# Reshaping a minibinder's interface with a cyclophilin-like domain

The target is a cyclophilin-like domain-containing protein from Campylobacterales.

Target sequence: MRQKAWVYKEFEIQKFCLIALSFLSLMGFVKGENMQIIMNVKGAEFVLELEDNIATRDFLTLLPLSLEFSDYVGKEKIAPKLPKKLNTAGLNGYTPSVGDFFYFSPLGNLGIFYEKQPFHSGLVKLGKLDSKALAIIKAQDSNFVIEFKQIN

Starting minibinder, 91 residues: MSEKRRKIIELFNQVAEVLEEAAKGGSEHDAFEAMQMRQFAEAGANPAWFPTDEYFEEYARELINLAIEEGFGENPELRELFDEILALLDE

Structure prediction before any mutation:
């Protein structure tokens, strides 16, 4: 009796784990879809993996987009306004890392950090540049254009 | 640029001054907030960034509300400046 009930309980646990793994796979598949874009800087193209959040999905609706970036205080490259304010509902800010591609809701602008910065509740991480793209962007001595487009 | 918008920009610079003084104790949080207030004041004076007063006021209100949420309104000098900005925005 006990041994039979234990074997049945192990079987039910395995079925639950298989169902949970299937559900997690489906969620991961939907979440990861179409979150890559092309970023062009002075003729060099880079693939940028975007975070999957409400703001990045809103940002994708603006592509293709060309923006002029400038240096701000030796810590970041920033673009002026976006064509519209991004939806940031449910986002509560973050602490940026070097190479982060961000949106700052109070100014409605994009930027790229090349210095560490503390937390701000208005910051949204959109993605992270690889070291090659970051080096090119950091090296710009004057204003420059970044073109953003979806991967076909 | 309206007289109201010019006054609000001046108040953002005063907020930044208070935060810069507080940051002399080594607070990175205060220093970064000061930088954001300075950046906003600079953008606020730029018609290419904010082509209308209504656009400027919407963004000004958001930045002040976020500063209060992050606890900067616990400083009485900052709270007074925030209240003055919000009062102008509510006119």
């Amino acid at each position: 009796m006990r041994q039979k009930a234990w074997v049945y309980k192990e079987f039910e646990i395995q079925k639950f784990c298989l169902i949970a793994l299937s559900f997690l796979s489906l969620m991961g598949f939907v979440k990861g879809e179409n979150m890559q874009i092309i970023m062009n800087v002075k003729g060099a193209e880079f693939v940028l993996e975007l975070e999957d959040n409400i703001a990045t999905r809103d940002f994708l609706t603006l592509l293709p987009l060309s923006l002029e970036f400038s240096d701000y205080v030796g810590k970041e490259k920033i673009a002026p306004k976006l064509p519209k304010k991004l939806n940031t509902a449910g986002l509560n800010g973050y602490t940026p890392s070097v190479g982060d591609f961000f949106y700052f809701s109070p100014l409605g602008n994009l930027g790229i950090f090349y210095e560490k910065q503390p937390f701000h509740s208005g910051l949204v991480k959109l993605g992270k540049l690889d070291s090659k793209a970051l080096a090119i962007i950091k090296a710009q001595d004057s204003n420059f254009v970044i073109e953003f487009k979806q991967i076909n | 640029m309206s007289e109201k918008r010019r006054k609000i920009i001046e108040l953002f610079n005063q907020v930044a001054e208070v935060l810069e003084e507080a940051a002399k104790g080594g607070s990175e949080h205060d220093a970064f907030e000061a930088m954001q207030m300075r950046q906003f004041a600079e953008a606020g004076a730029n018609p290419a960034w904010f082509p209308t007063d209504e656009y400027f006021e919407e963004y000004a209100r958001e930045l002040i509300n976020l500063a209060i949420e992050e606890g900067f309104g616990e400083n009485p000098e900052l709270r007074e400046l925030f209240d003055e900005i919000l009062a102008l925005l509510d006119e």

The site on the target combines strand residues, including Y72, I78 and F104, with several loops. One loop carries P80, K81 and K85, another presents S105 and the nonpolar pair P106 and L107, and a third includes Q117 through G122. The binder faces this surface with helix 2, helix 3 and the loop between them.

Every structure and binding effect described here is computed rather than measured. Each trial makes one replacement in the running best, which at first is the starting design.

## Trial 1: F32H

In the models, F32H appears to compromise binding. On binder helix 2, F32 rests against target Q117, P118, H120 and L123, whereas the histidine variant cannot be placed reliably. A smaller, more polar ring probably suits this partly nonpolar patch less well.

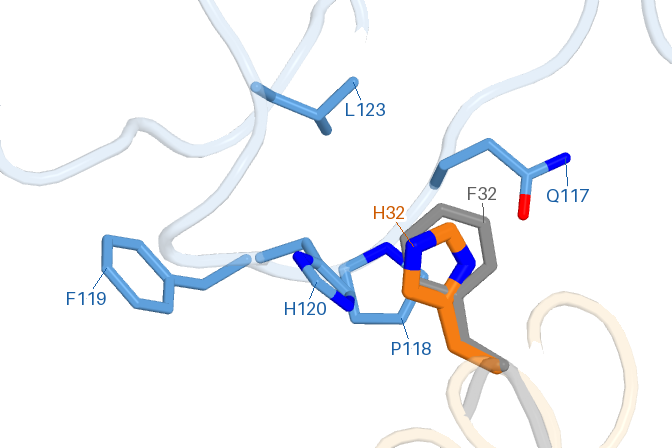
F32H overlaid on the earlier design's pose, with the old side chain in gray, the new one in orange, and target Q117, P118, H120 and L123 in blue. Dashes in these pictures mark polar contacts in a single prediction; the description keeps to bonds found in a majority of the models.

## Trial 2: F50K

With F50K, the binder is predicted to be looser than the running best. F50 lies in the binder's loop and has no steady target contact, so direct contacts do not explain why the variant lacks a dependable pose. The ring may help shape the loop in a way that a flexible, charged lysine cannot.

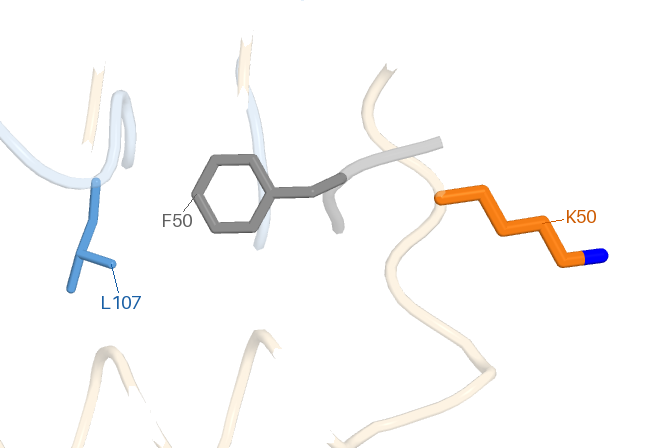
F50K overlaid on the earlier design's pose, beside target L107.

## Trial 3: L66T

L66T is predicted to be affinity-neutral. On binder helix 3, threonine touches target P106 as leucine did. Elsewhere, gains and losses seem to cancel: binder E28 and Q39 pick up target P118 and I78, binder E62 trades target S105 for P106, and binder Y59 leaves that proline. The running best keeps L66.

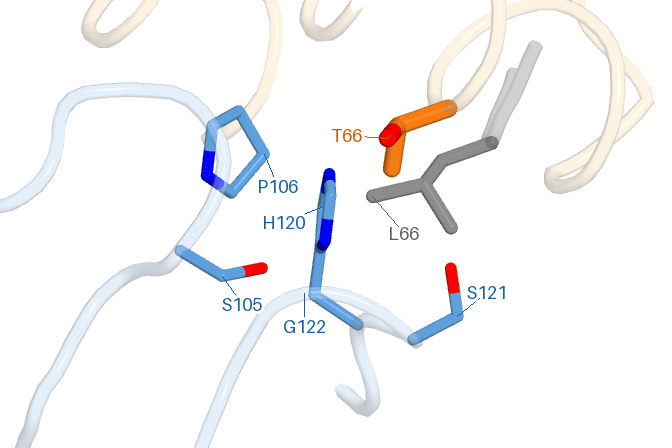
L66T with target S105, P106, H120 and S121.

## Trial 4: E70L

Here's what E70L does to this binder: it lowers predicted affinity. E70, on helix 3, lies against target F119 and S121 and hydrogen-bonds to both the backbone and side chain of that serine. Leucine's side chain cannot form such bonds, which may be why the variant's placement is uncertain.

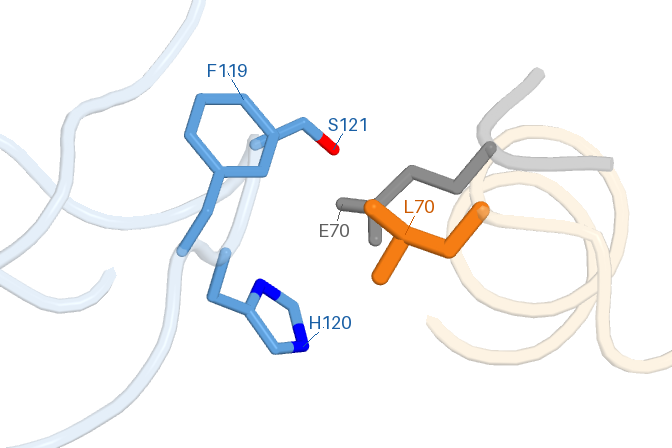
E70L with target F119, H120 and S121.

## Trial 5: F40V

For F40V, computed binding shows a loss relative to the running best. Binder F40 reaches from helix 2 to target L107, and with valine no convincing complex emerges. Valine is also hydrophobic, but it is probably too short, and its branching near the backbone is less favorable in a helix.

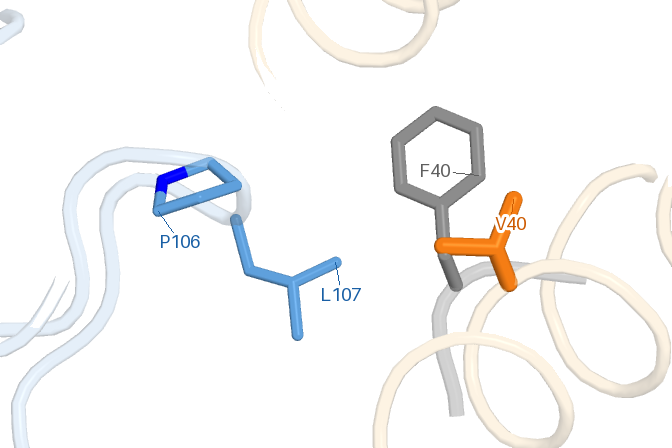
F40V overlaid on the earlier design's pose, with target P106 and L107.

## Trial 6: E62Y

According to the prediction, E62Y appears to weaken binding. From binder helix 3, E62 forms a salt bridge with target K85 and both touches and hydrogen-bonds to target S105. The tyrosine variant has no trustworthy pose, plausibly because a bulky neutral ring cannot supply the charge pairing.

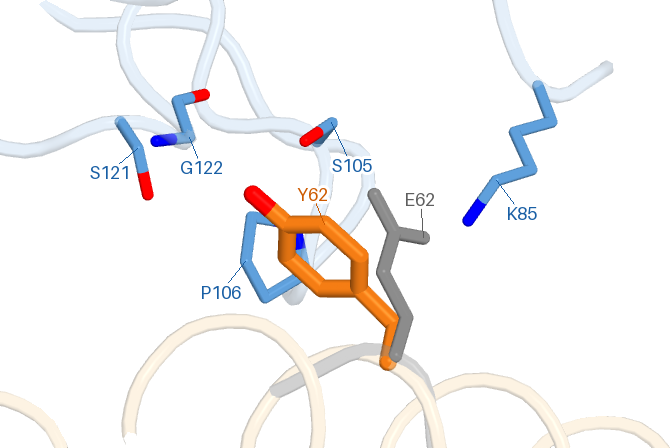
E62Y overlaid on the earlier design's pose, with target K85, S105 and P106.

## Trial 7: L63T

L63T is expected to leave the binder looser than the running best. L63, on helix 3, sits against target P106, a match of two nonpolar surfaces. How the threonine variant docks is unclear, but its shorter, partly polar side chain would likely cover the proline less well.

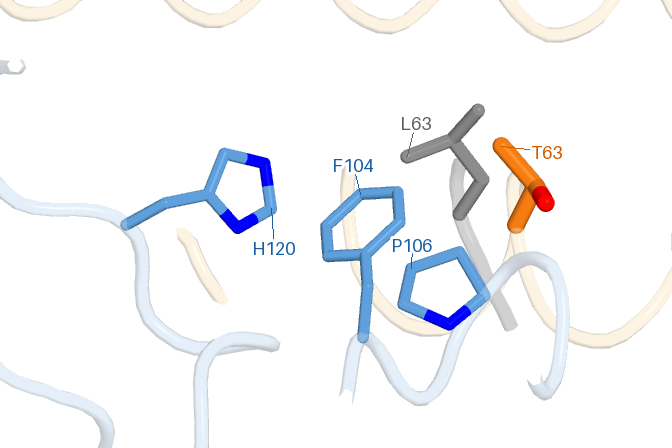
L63T with target F104, P106 and H120.

## Trial 8: E28H

E28H is modelled as affinity-reducing. Binder E28, on helix 2, only grazes target P118, yet the variant yields no reliable binding arrangement. So faint a contact does not account for the result.

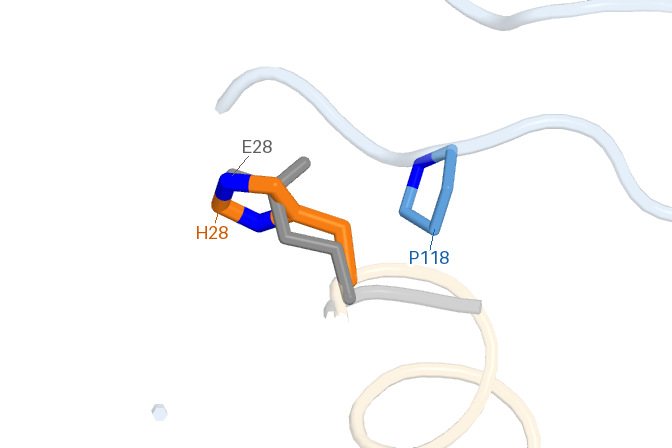
E28H beside target P118.

## Trial 9: Y59I

Y59I lowers this binder's computed affinity. Y59, on helix 3, leans on target K85, P106 and L107, while the isoleucine variant cannot be positioned with confidence. Isoleucine concentrates its bulk close to the backbone, a shape that may fit poorly against these target loops.

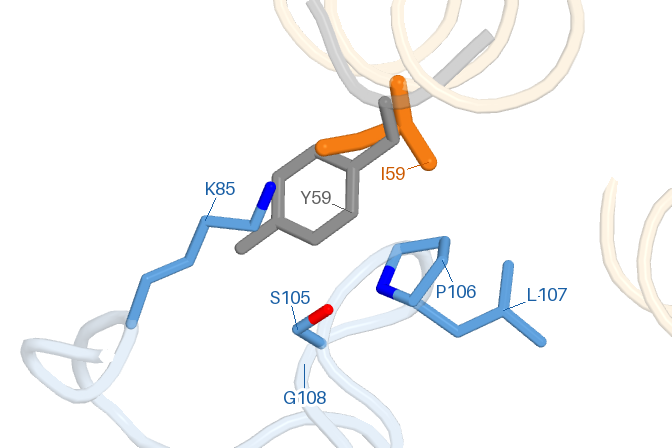
Y59I with target K85, P106 and L107.

## Trial 10: F32Y

Predicted binding for F32Y falls below that of the running best. Tyrosine adds only a hydroxyl to the binder ring that meets target Q117, P118, H120 and L123, but the pose becomes doubtful. Together with F32H, this suggests a snug recess that favors a ring without polar groups.

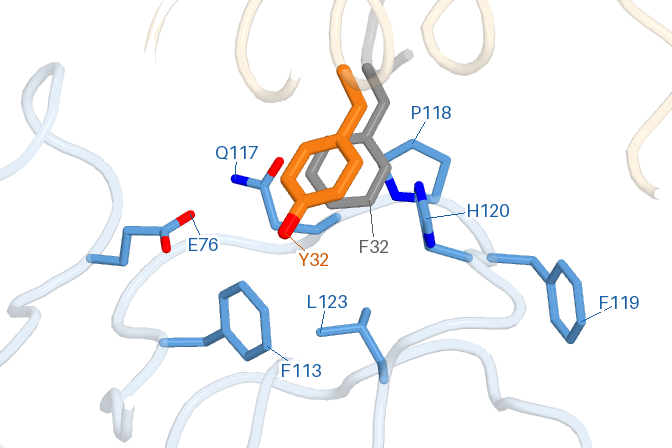
F32Y with target E76, F113, Q117, P118, H120 and L123.

## Trial 11: L66S

In the models, L66S appears to be neutral. Serine still touches target P106. Binder E28 and Q39 gain target P118 and I78, while binder E62 loses target S105 and binder E70 loses its packing against target S121. As with threonine, leucine's bulk seems dispensable here, but the replacement is not carried forward.

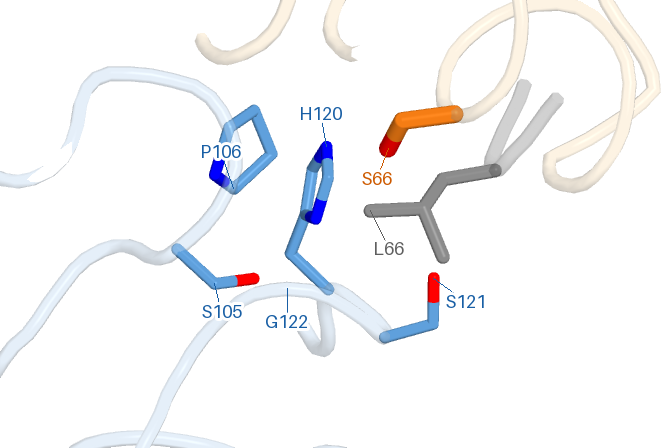
L66S with target S105, P106, H120 and S121.

## Trial 12: E70S

With E70S, the binder is predicted to hold more loosely than the running best. Its position on the target is unresolved. Serine can form hydrogen bonds, but it is probably too short to reach target S121 as glutamate does, so polarity alone seems insufficient.

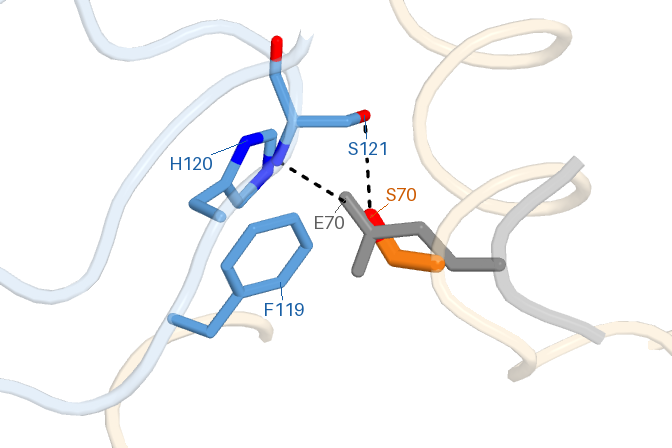
E70S with target F119, H120 and S121.

## Trial 13: E62N

E62N is computed to be affinity-reducing. Asparagine might still hydrogen-bond to target S105, but it cannot form a salt bridge with target K85, and no firm pose is obtained. Both replacements at binder position 62 remove the negative charge, which points to that pairing as important.

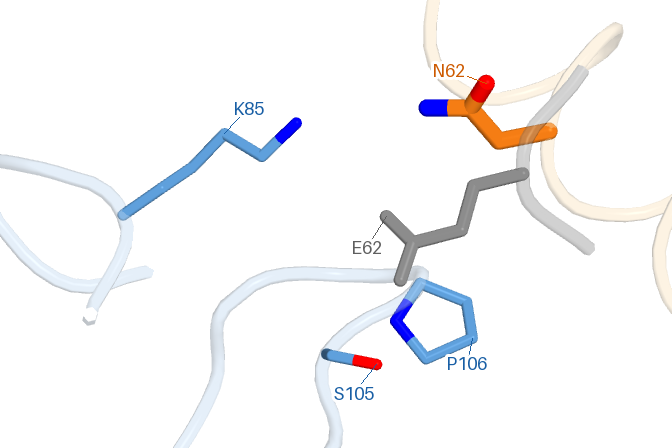
E62N with target K85, S105 and P106.

## Trial 14: Y59G

Here's what Y59G does to this binder: it raises predicted affinity by a large margin. Where tyrosine pressed against target K85, P106 and L107, glycine merely brushes the first two. The new contacts appear in the binder's loop, where W49 now meets target I78 and L107, and binder F50 also reaches that leucine.

Glycine usually destabilizes a helix, so the benefit probably comes from space. Removing the side chain may let the binder's loop settle against the target, whereas the still bulky isoleucine would offer no such relief. A residue can touch the target extensively and still obstruct a better fit. Y59G becomes the running best.

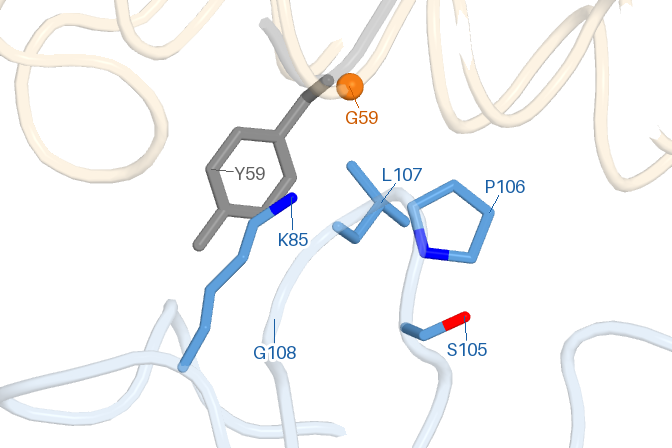
Y59G with target K85, P106 and L107.

## Trial 15: E70D

For E70D, computed binding shows parity with the running best, which now carries G59. Aspartate gives up glutamate's packing against target F119 and S121 but keeps the hydrogen bonds to the serine's backbone and side chain. Those bonds seem to matter more than the packing. The binder retains E70.

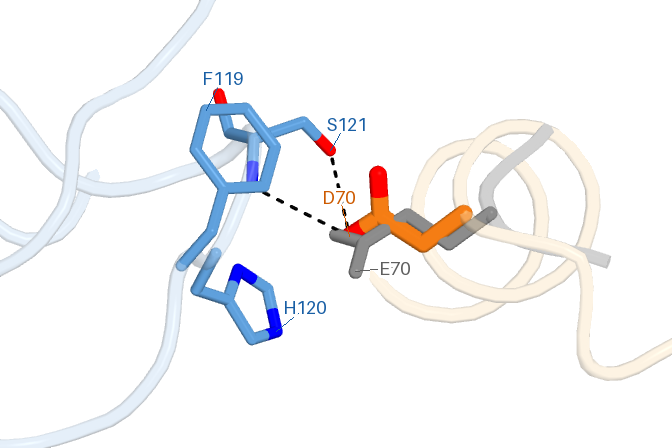
E70D with target F119, H120 and S121.

## Trial 16: E70Q

E70Q appears to be neutral in the prediction. Glutamine still touches target S121 and bonds to its backbone, but loses the side-chain bond and the contact with target F119. Binder H29 gains a contact with target P118. A negative charge therefore seems optional at binder position 70, at least alongside G59. The running best is unchanged.

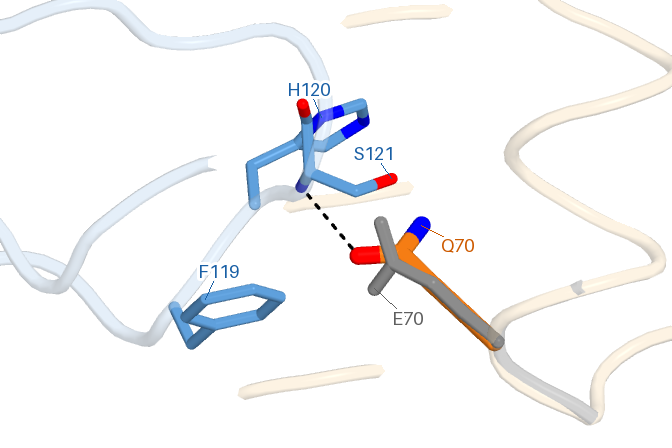
E70Q with target F119, H120 and S121.

## Trial 17: I68L

With I68L, predicted binding is on par with the running best. Neither side chain makes a lasting target contact from this position on binder helix 3, consistent with a swap between similar nonpolar residues having little effect. I68 stays.

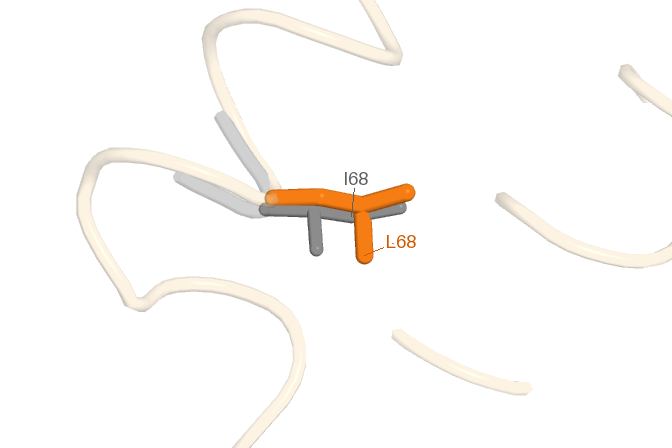
I68L, with no target residue close enough to be drawn.

## Trial 18: P51L

P51L is predicted to be affinity-enhancing. In the binder's loop, leucine rests on target K81 as proline did, and the contacts change elsewhere. Binder Q39 gains target I78, binder A43 meets target L107, and binder Y55 hydrogen-bonds to that leucine's backbone. In exchange, binder W49 and F50 lose target I78 and L107, respectively.

Proline restricts the backbone, so replacing it may let the loop and its flanking helices seat more favorably. P51L is carried forward.

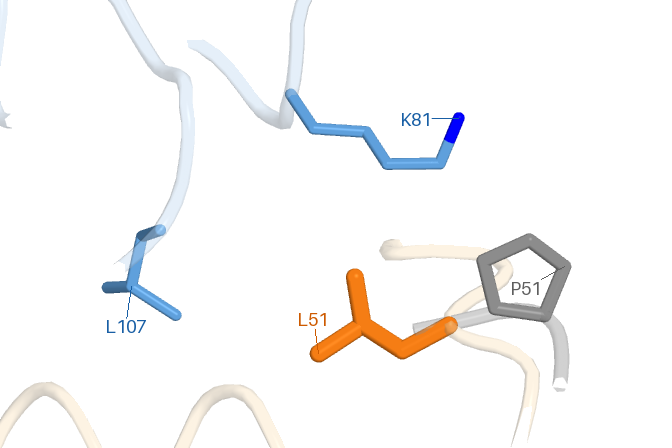
P51L with target K81 and L107.

## The resulting design

The best design overall is Y59G/P51L, which is predicted to bind far better than the start and has a confidently modelled interface.

Final sequence: MSEKRRKIIELFNQVAEVLEEAAKGGSEHDAFEAMQMRQFAEAGANPAWFLTDEYFEEGARELINLAIEEGFGENPELRELFDEILALLDE

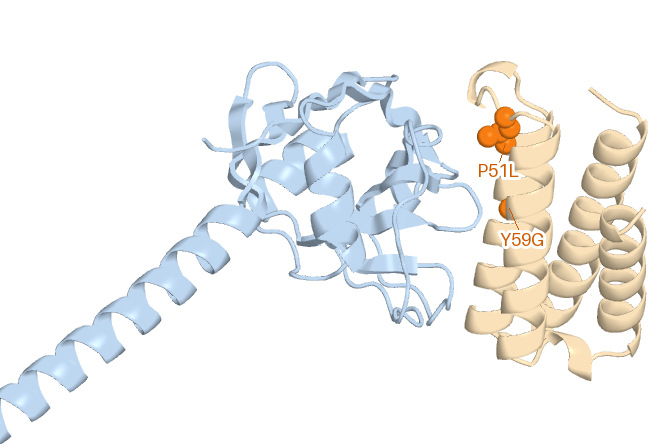
The whole final complex, with the target in pale blue, the binder in pale orange and the Y59G/P51L replacements as orange spheres.

## What this target wants from a binder

The predictions favor nonpolar cover for target P106 and L107, supplied by binder L63 and F40, and a plain phenylalanine ring at binder position 32 against target P118, H120 and L123. Binder M35, Q39 and E42 also meet target Y72, and binder W49 lies against target P80 and N109, though no trial tests these positions.

Among the polar contacts, the models favor glutamate at binder position 62, opposite target K85, and a side chain at position 70 that can hydrogen-bond to the backbone of target S121. Glutamate, aspartate and glutamine all serve there alongside G59, while leucine and serine, tried only alongside Y59, fare worse.

The predicted gains come from glycine at binder position 59 and, with that in place, leucine at 51, both apparently by helping other residues gather around target L107. Binder position 66 tolerates small polar residues, and 68 accepts leucine.

In the binder, the predictions argue against bulk at 59, polar rings at 32, shorter branched side chains at 40 and 63, and loss of the charge at 62. They also disfavor F50K and E28H, so a position with little target contact should not be assumed free to change.